User: My target is 2-amino-4-hydroxy-6-hydroxymethyldihydropteridine pyrophosphokinase from a Leptospiraceae bacterium: MNPDKLCLISLGSNIGNRVHYIHQAELLISLHPEIQIEKKSSLLETKALEVTNQPDFINSVMKIRTHLAPECLLGVFQNIEFKIGRIKRFEKGPREIDIDLLYFSDFRINTNALTIPHHSLFTRPFIRKLIQEIGEETIYSKIGDLEHA

My starting design is a 63-residue minibinder: MTEEERLMRYGNSFRKTLNHLRGEGYDLTFEEAIEQTIELTDVIPTKKEIKFWRKIYDEVVNQ

Predicted structure:
């Protein structure tokens, strides 16, 4: 029996009723029998890059636990994004909802589909703030050491 | 995951789904609650799980 593993994820939305889309994603995650939500951050509005000409985002992070393997969990999140967004986009642009897997216990993964730890942990200061808000900032000691190695 | 753990976790998923939709004002039959749970979670229950979900449904609806 695999024990449940700690995961950190981010939710983001930059089109339409952004708060509603984040709440829909939270609901669908909460209903999934193999995912347990432990903590949710507040919602934070951030500016999109002006060069992309995209609307501003609302973002949050969650702490969850799951027996699912990382690739299976990614599939669950992709299905949730599809249900909320309806249309798969070929290139980056505005999204109803974007669910990113940031951290998965002590795993390191770098495949075409999945990078863990996720680069936004290091490149986006608001992610660090939201992770600190839910009491998980100690992961940075673990992943920071490996980043400089 | 053991069969017993799966039964409980999937039963809780069904209970949460049923309570959520009833809270939104939907009066679901048992069959509709099953269909909505599958639709929202993408998991398909076993025959044993459906029997357990029936007990949950009756508990929730007849409170």
């Amino acid at each position: 029996m695999n024990p449940d593993k700690l995961c950190l994820i981010s939710l983001g939305s930059n089109i339409g009723n952004r708060v509603h889309y984040i709440h829909q994603a939270e609901l669908l995650i909460s209903l999934h029998p193999e995912i347990q939500i432990e903590k949710k951050s507040s919602l934070l509005e951030t500016k999109a890059l002006e060069v992309t000409n995209q609307p501003d985002f609302i973002n949050s992070v969650m702490k969850i636990r799951t027996h699912l393997a990382p690739e299976c969990l990614l599939g669950v999140f992709q299905n949730i994004e599809f249900k909320i967004g309806r249309i798969k986009r070929f290139e980056k642009g505005p999204r109803e909802i974007d669910i990113d897997l940031l951290y998965f216990s002590d795993f390191r993964i770098n495949t075409n589909a999945l990078t863990i730890p996720h680069h936004s942990l290091f490149t986006r200061p608001f992610i660090r703030k939201l992770i600190q808000e839910i009491g998980e900032e100690t992961i940075y000691s673990k992943i920071g050491d490996l980043e400089h190695a | 995951m053991t069969e017993e753990e799966r039964l409980m976790r999937y039963g809780n998923s069904f209970r949460k789904t049923l309570n959520h939709l009833r809270g939104e004002g939907y009066d679901l039959t048992f069959e509709e609650a099953i269909e909505q749970t599958i639709e929202l979670t993408d998991v398909i229950p076993t025959k044993k799980e459906i029997k357990f979900w029936r007990k949950i449904y009756d508990e929730v609806v007849n409170q």

How does it sit on the target?

Advisor: It covers the end of a target helix and the following loop. From the binder's first helix, Ser13 hydrogen-bonds to the backbone of target Leu31, Tyr10 lies against Pro33 and Glu34, and His20 touches Leu27. From the second, Leu40 rests on target Leu28 and Leu31, and Thr41 on Leu31 and Pro33. Binder Arg9 and Asp42 form salt bridges with target Asp4 and Lys83, respectively.

All structures and effects here are computed, with no experimental confirmation. Each mutant is compared with the baseline, the best design so far.

User: If the W53F mutant were built, would it beat the starting design at binding?

Advisor: Most likely, yes, by the prediction, so it becomes the baseline. Position 53, in the binder's third helix, has no lasting target contact as either Trp or Phe. The contacts don't explain the gain, though the smaller ring may suit the binder's own packing.

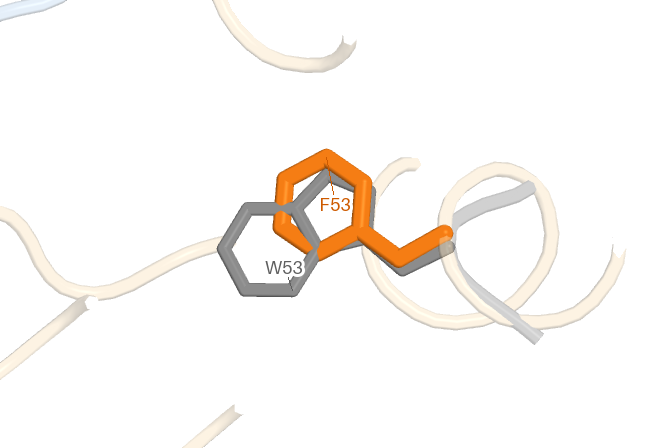
W53F, with no target residue close enough to draw; close-ups show old side chains in gray, new ones in orange and target residues in blue. Throughout, dashed lines are the polar contacts of just the one model drawn; the discussion ignores those that don't recur across predictions.

User: Does D42G weaken the interaction?

Advisor: No, the modelled interaction is essentially unaffected, and the baseline stays. Asp42, in the loop after the binder's second helix, pairs with target Lys83, which Gly only grazes. That salt bridge seems dispensable, or glycine's flexibility makes up for it.

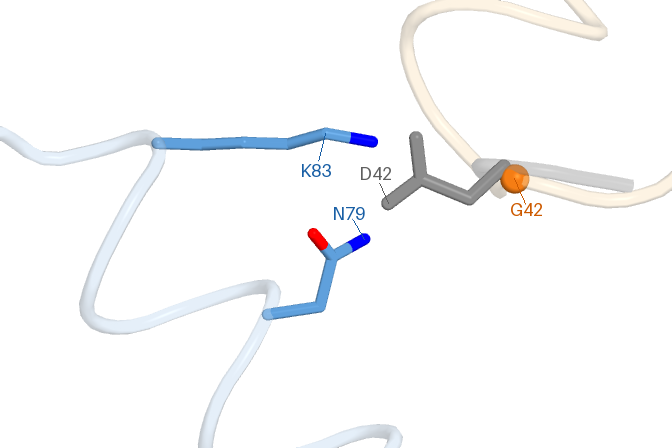
D42G beside target Asn79 and Lys83.

User: I'm deciding whether to order T41M with D42W. Does it bind better or worse than the baseline?

Advisor: Much worse; the prediction no longer places the binder reliably. In the baseline, binder Thr41 nestles against target Leu31, His32 and Pro33, while Asp42 reaches Lys83. The larger side chains may crowd the interface, but their effects can't be separated.

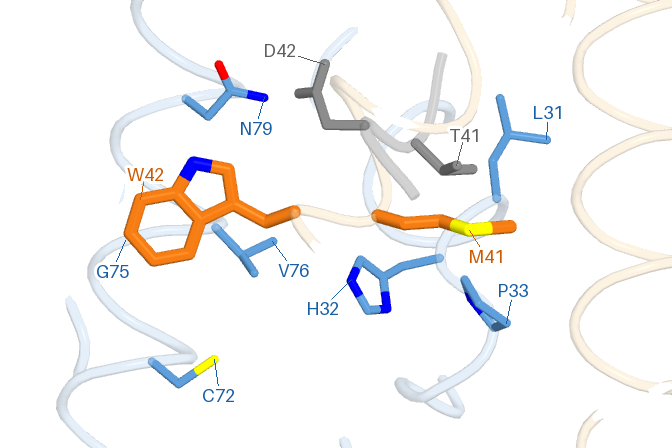
T41M and D42W with target Leu31, His32, Pro33, Gly75, Val76 and Asn79.

User: Would a mutant with M1Y and K16E outdo the baseline?

Advisor: Probably not; it is predicted to fall far short, with no dependable binding position. Binder Met1 touches target His67 in the baseline, where Lys16 only brushes Ser30 and Leu31. Glu could be unwelcome near the backbone carbonyls ending that target helix, but either edit might be responsible.

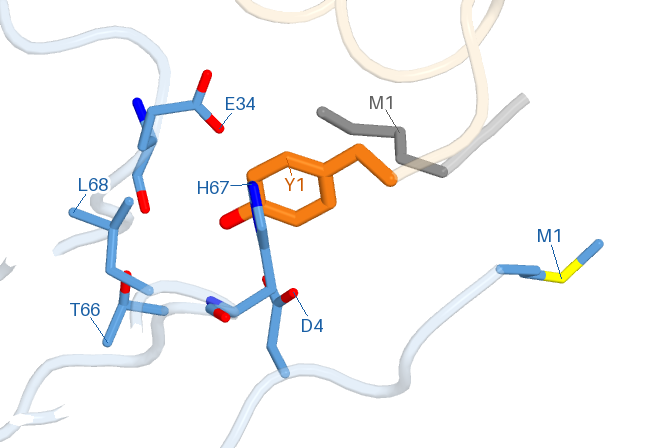
M1Y laid onto the earlier design's pose, near target Asp4, Glu34 and His67.

User: Does H20F loosen the binder's hold?

Advisor: Yes, it weakens the predicted interaction. His20, on the binder's first helix, leans on target Leu27, whereas Phe finds no stable contact. A greasier ring might seem a natural partner for leucine, but this spot appears to prefer the smaller, polar one.

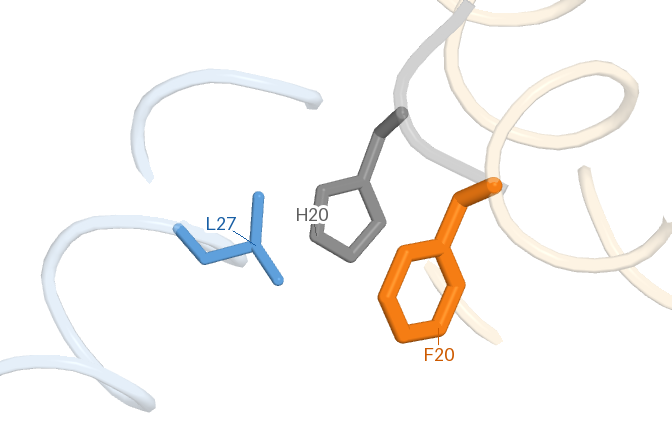
H20F beside target Leu27.

User: Is D42R a better or worse binder than the baseline?

Advisor: Worse; predicted binding drops. Arg gives up the salt bridge to target Lys83 and lies against Gly75 and Val76. Binder Leu40 gains target His32 but loses Leu28, Thr41 loses Leu31, and Arg9 parts from Asp4. Since Gly is tolerated here, the likely trouble is a long, positive side chain near Lys83 shifting the binder.

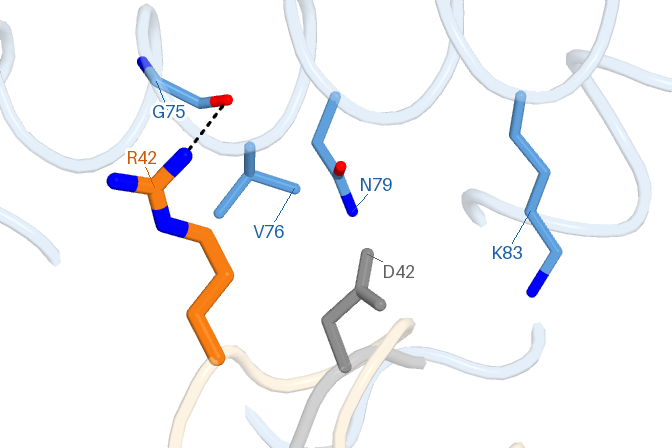
D42R with target Gly75, Val76, Asn79 and Lys83.

User: Assuming L40I were made, would it beat the baseline?

Advisor: Probably not; it is expected to fall short. Binder Leu40 spans target Leu28 and Leu31. Ile keeps Leu31 and makes a backbone hydrogen bond to Lys83, but misses Leu28. Binder Thr41 also slips off Leu31, and Val43 off His32 and Pro33. Ile branches closer to the backbone, so shape seems to matter as well as hydrophobicity.

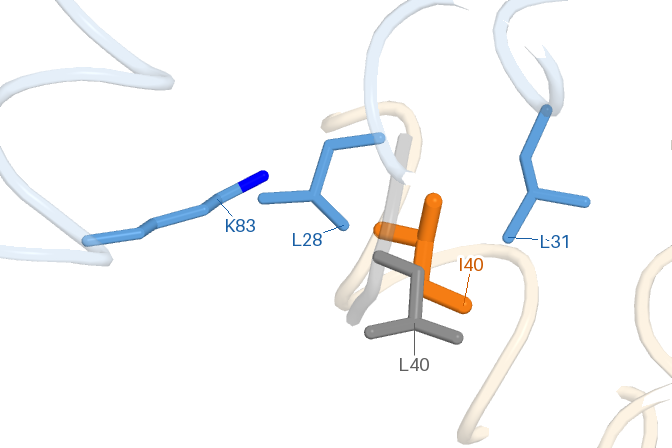
L40I with target Leu28, Leu31 and Lys83.

User: Does T41N weaken the interaction?

Advisor: Yes, severely in the prediction, which finds no convincing placement. Binder Thr41 fits against target Leu31, His32 and Pro33. Asn replaces its compact, partly nonpolar shape with an amide, which probably suits that surface poorly. The earlier mutant containing Met41 also fits a need for something small.

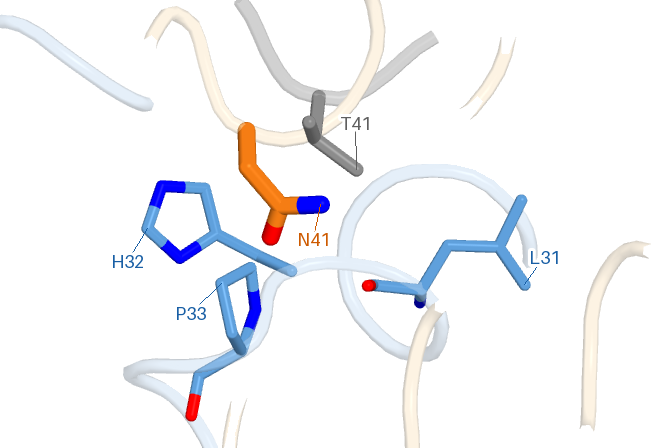
T41N laid onto the earlier design's pose, with target Leu31, His32 and Pro33.

User: If I order S13K, should I expect better or worse binding?

Advisor: Far worse; the modelled docking becomes uncertain. Binder Ser13 hydrogen-bonds to the backbone of target Leu31 and sits against Pro33. A hydroxyl can satisfy an exposed carbonyl at a helix end from very close range, and Lys is probably too long to do so without disturbing the fit.

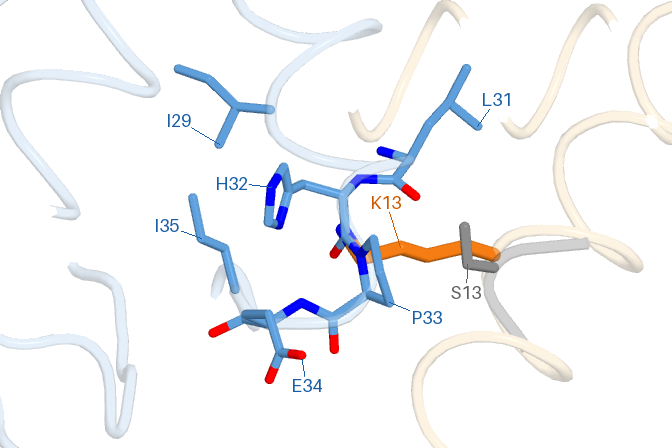
S13K laid onto the earlier design's pose, with target Ile29, Leu31, His32, Pro33, Glu34 and Ile35.

User: Would S13A together with H20F beat the baseline?

Advisor: Probably not; it is predicted to trail badly, without a trustworthy pose. Ala lacks the hydroxyl that bonds to target Leu31, and Phe replaces the ring touching Leu27. H20F alone costs less, which suggests that binder position 13 needs its hydroxyl as well as its small size.

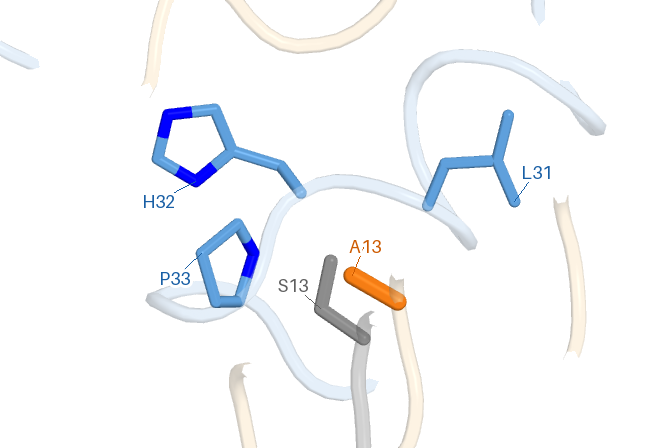
S13A with target Leu31, His32 and Pro33.

User: Does T37W weaken the interaction?

Advisor: No, the predicted interaction tightens greatly, and this mutant becomes the baseline, keeping W53F. Thr37, in the binder's second helix, has no regular target contact, whereas Trp reaches target Pro33. Aromatic faces stack well on proline rings, which plausibly outweighs binder Thr41 losing touch with Leu31.

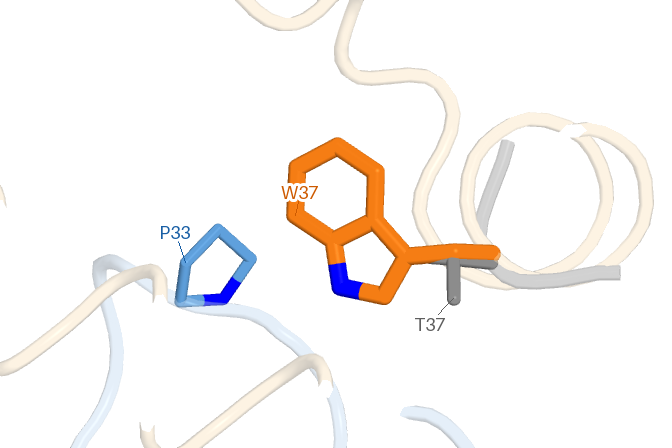
T37W beside target Pro33.

User: Does Y10I with L40A bind better or worse than that baseline?

Advisor: Much worse, as computed. Binder Tyr10 touches target Pro33 and Glu34 and hydrogen-bonds to the latter; Ile retains only Pro33. Ala40 makes a backbone hydrogen bond to target Lys83 but reaches neither Leu28 nor Leu31, and binder Val43 leaves His32. Both edits remove contacts, so neither can be singled out.

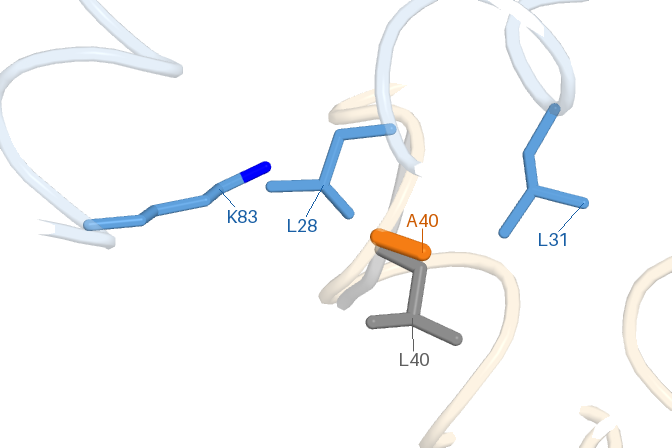
L40A with target Leu28, Leu31 and Lys83.

User: If built, would N12R with E49Q outperform the baseline?

Advisor: Most likely, yes; predicted binding improves, and both edits join the baseline. On the binder's first helix, Asn12 has no sustained contact, and Arg just skims target Gln36. Position 49, in the third helix, has none before or after. Both edits make the binder more positive, which might help near target Asp4 and Glu34, but the contacts settle neither the cause nor which edit matters.

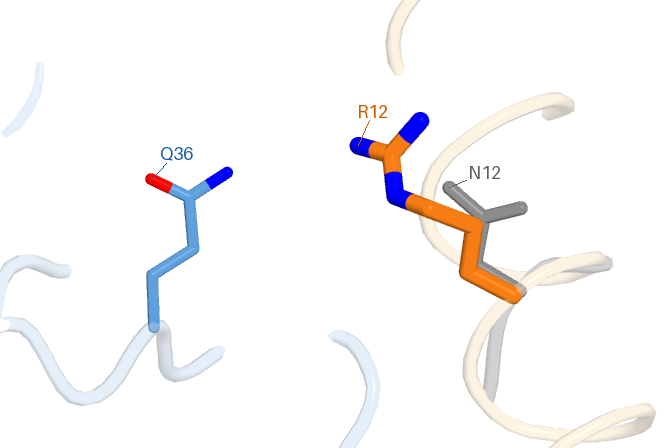
N12R near target Gln36.

User: Does T17I weaken the interaction?

Advisor: Yes, the modelled interaction is much weaker. Thr17, on the binder's first helix, hardly meets target Leu31, while Ile presses against it. However, binder Leu40 loses both Leu28 and Leu31, and Val43 loses His32. The added bulk seems to displace more valuable packing.

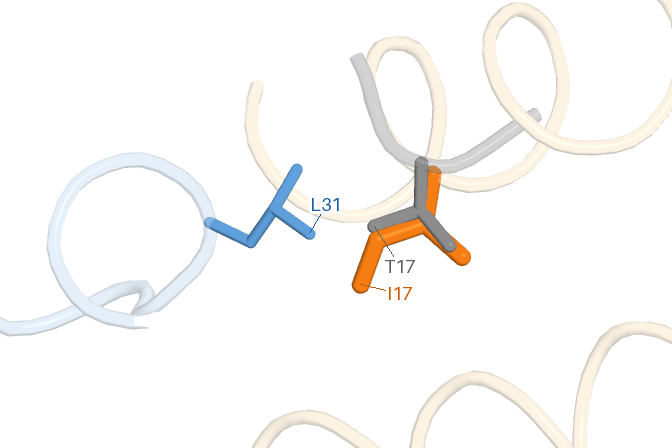
T17I beside target Leu31.

User: I'm considering S13K with L40F. Better or worse than the baseline?

Advisor: Worse; predicted binding drops sharply. Binder Lys13 trades serine's bond to target Leu31 for backbone bonds to Ser30, His32 and Ile35, and lies along Leu31, His32 and Pro33. Phe40 keeps Leu28 and Leu31, and binder Lys16 settles onto Leu31. These richer contacts don't explain the loss. S13K alone hurts an earlier baseline, making it a suspect, but Phe's effect is unknown.

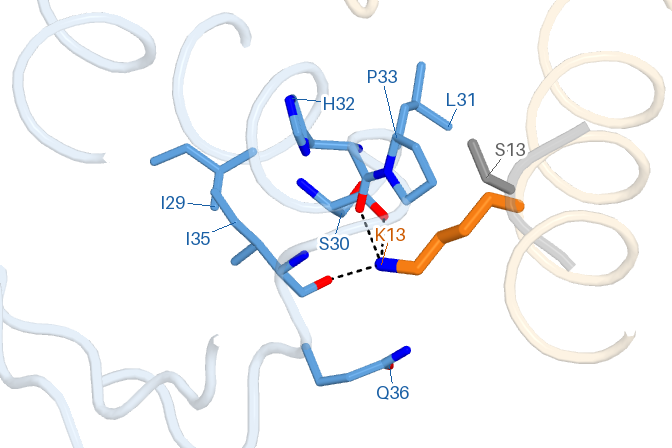
S13K with target Ser30, Leu31, His32, Pro33 and Ile35.

User: Would K16I beat the baseline?

Advisor: Probably not; the prediction has it falling short. Binder Lys16 lightly touches target Ser30 and Leu31, while Ile rests on Leu31, so again added packing brings no benefit. A positive charge may suit the end of this target helix, which would also fit the mutant containing Glu16.

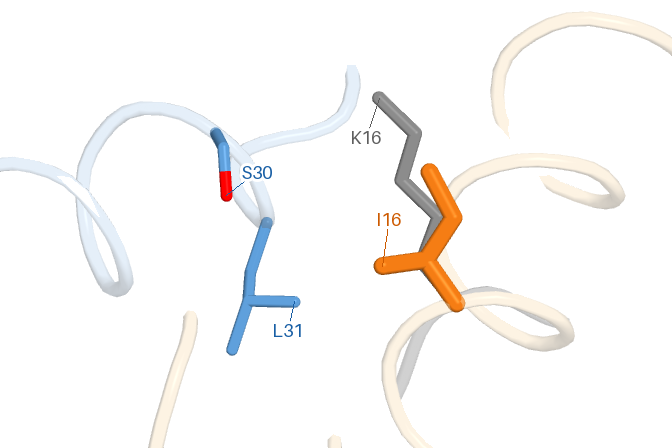
K16I with target Ser30 and Leu31.

User: Does E39Q weaken the interaction?

Advisor: No, predicted binding is about the same, and the baseline stays. Position 39, in the binder's second helix, hydrogen-bonds to target Lys83 through its backbone as either Glu or Gln. That is probably why the charge matters little.

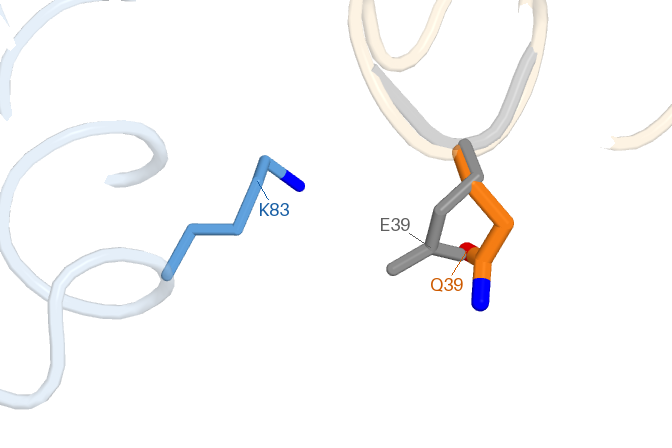
E39Q beside target Lys83.

User: Would ordering L40E get me better or worse binding?

Advisor: Far worse, by the prediction, which cannot settle on a pose. Binder Leu40 covers target Leu28 and Leu31. Glu puts a charge against that greasy patch, and nearby Lys83 apparently cannot compensate.

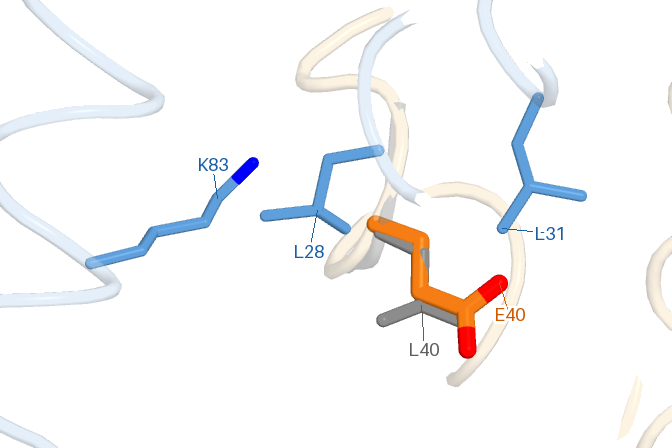
L40E with target Leu28, Leu31 and Lys83.

User: Which design comes out best, and what does this target want?

Advisor: The best carries N12R, T37W, E49Q and W53F: MTEEERLMRYGRSFRKTLNHLRGEGYDLTFEEAIEQWIELTDVIPTKKQIKFFRKIYDEVVNQ

It is predicted to bind far better than the start, with a confidently modelled interface.

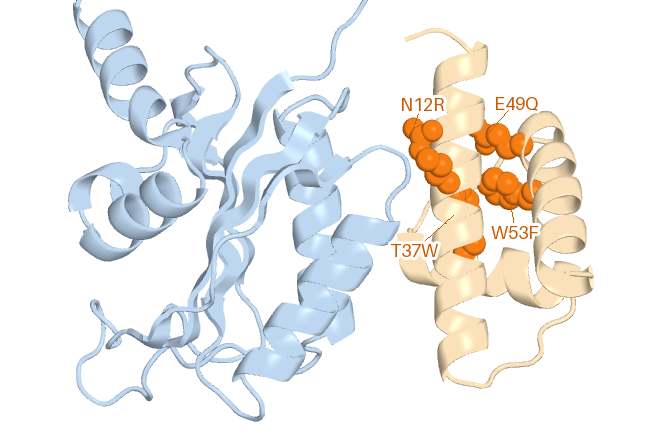
The whole final complex, with the target pale blue, the binder pale orange and side chains that differ from the start as orange spheres.

The predictions favor a close fit around target Leu28, Leu31 and Pro33. On the binder, that means Trp37 against Pro33, Leu40 across both leucines, a compact Thr41, and Ser13 bonding to the backbone of Leu31. They also favor keeping His20, Lys16 and a small Thr17. Binder Tyr10 and Arg6 engage target Glu34, and Arg9 pairs with Asp4, though none is tested alone. Phe53 and the Arg12 and Gln49 pair help for less clear reasons, while position 39 accepts Gln and position 42 accepts Gly.

They argue against a long side chain at binder position 13, Ile or a negative charge at 40, Asn at 41 and Arg at 42. Extra hydrophobic packing on target Leu31 from positions 16 or 17 is also disfavored: a new contact seems to help only when the surrounding fit largely survives.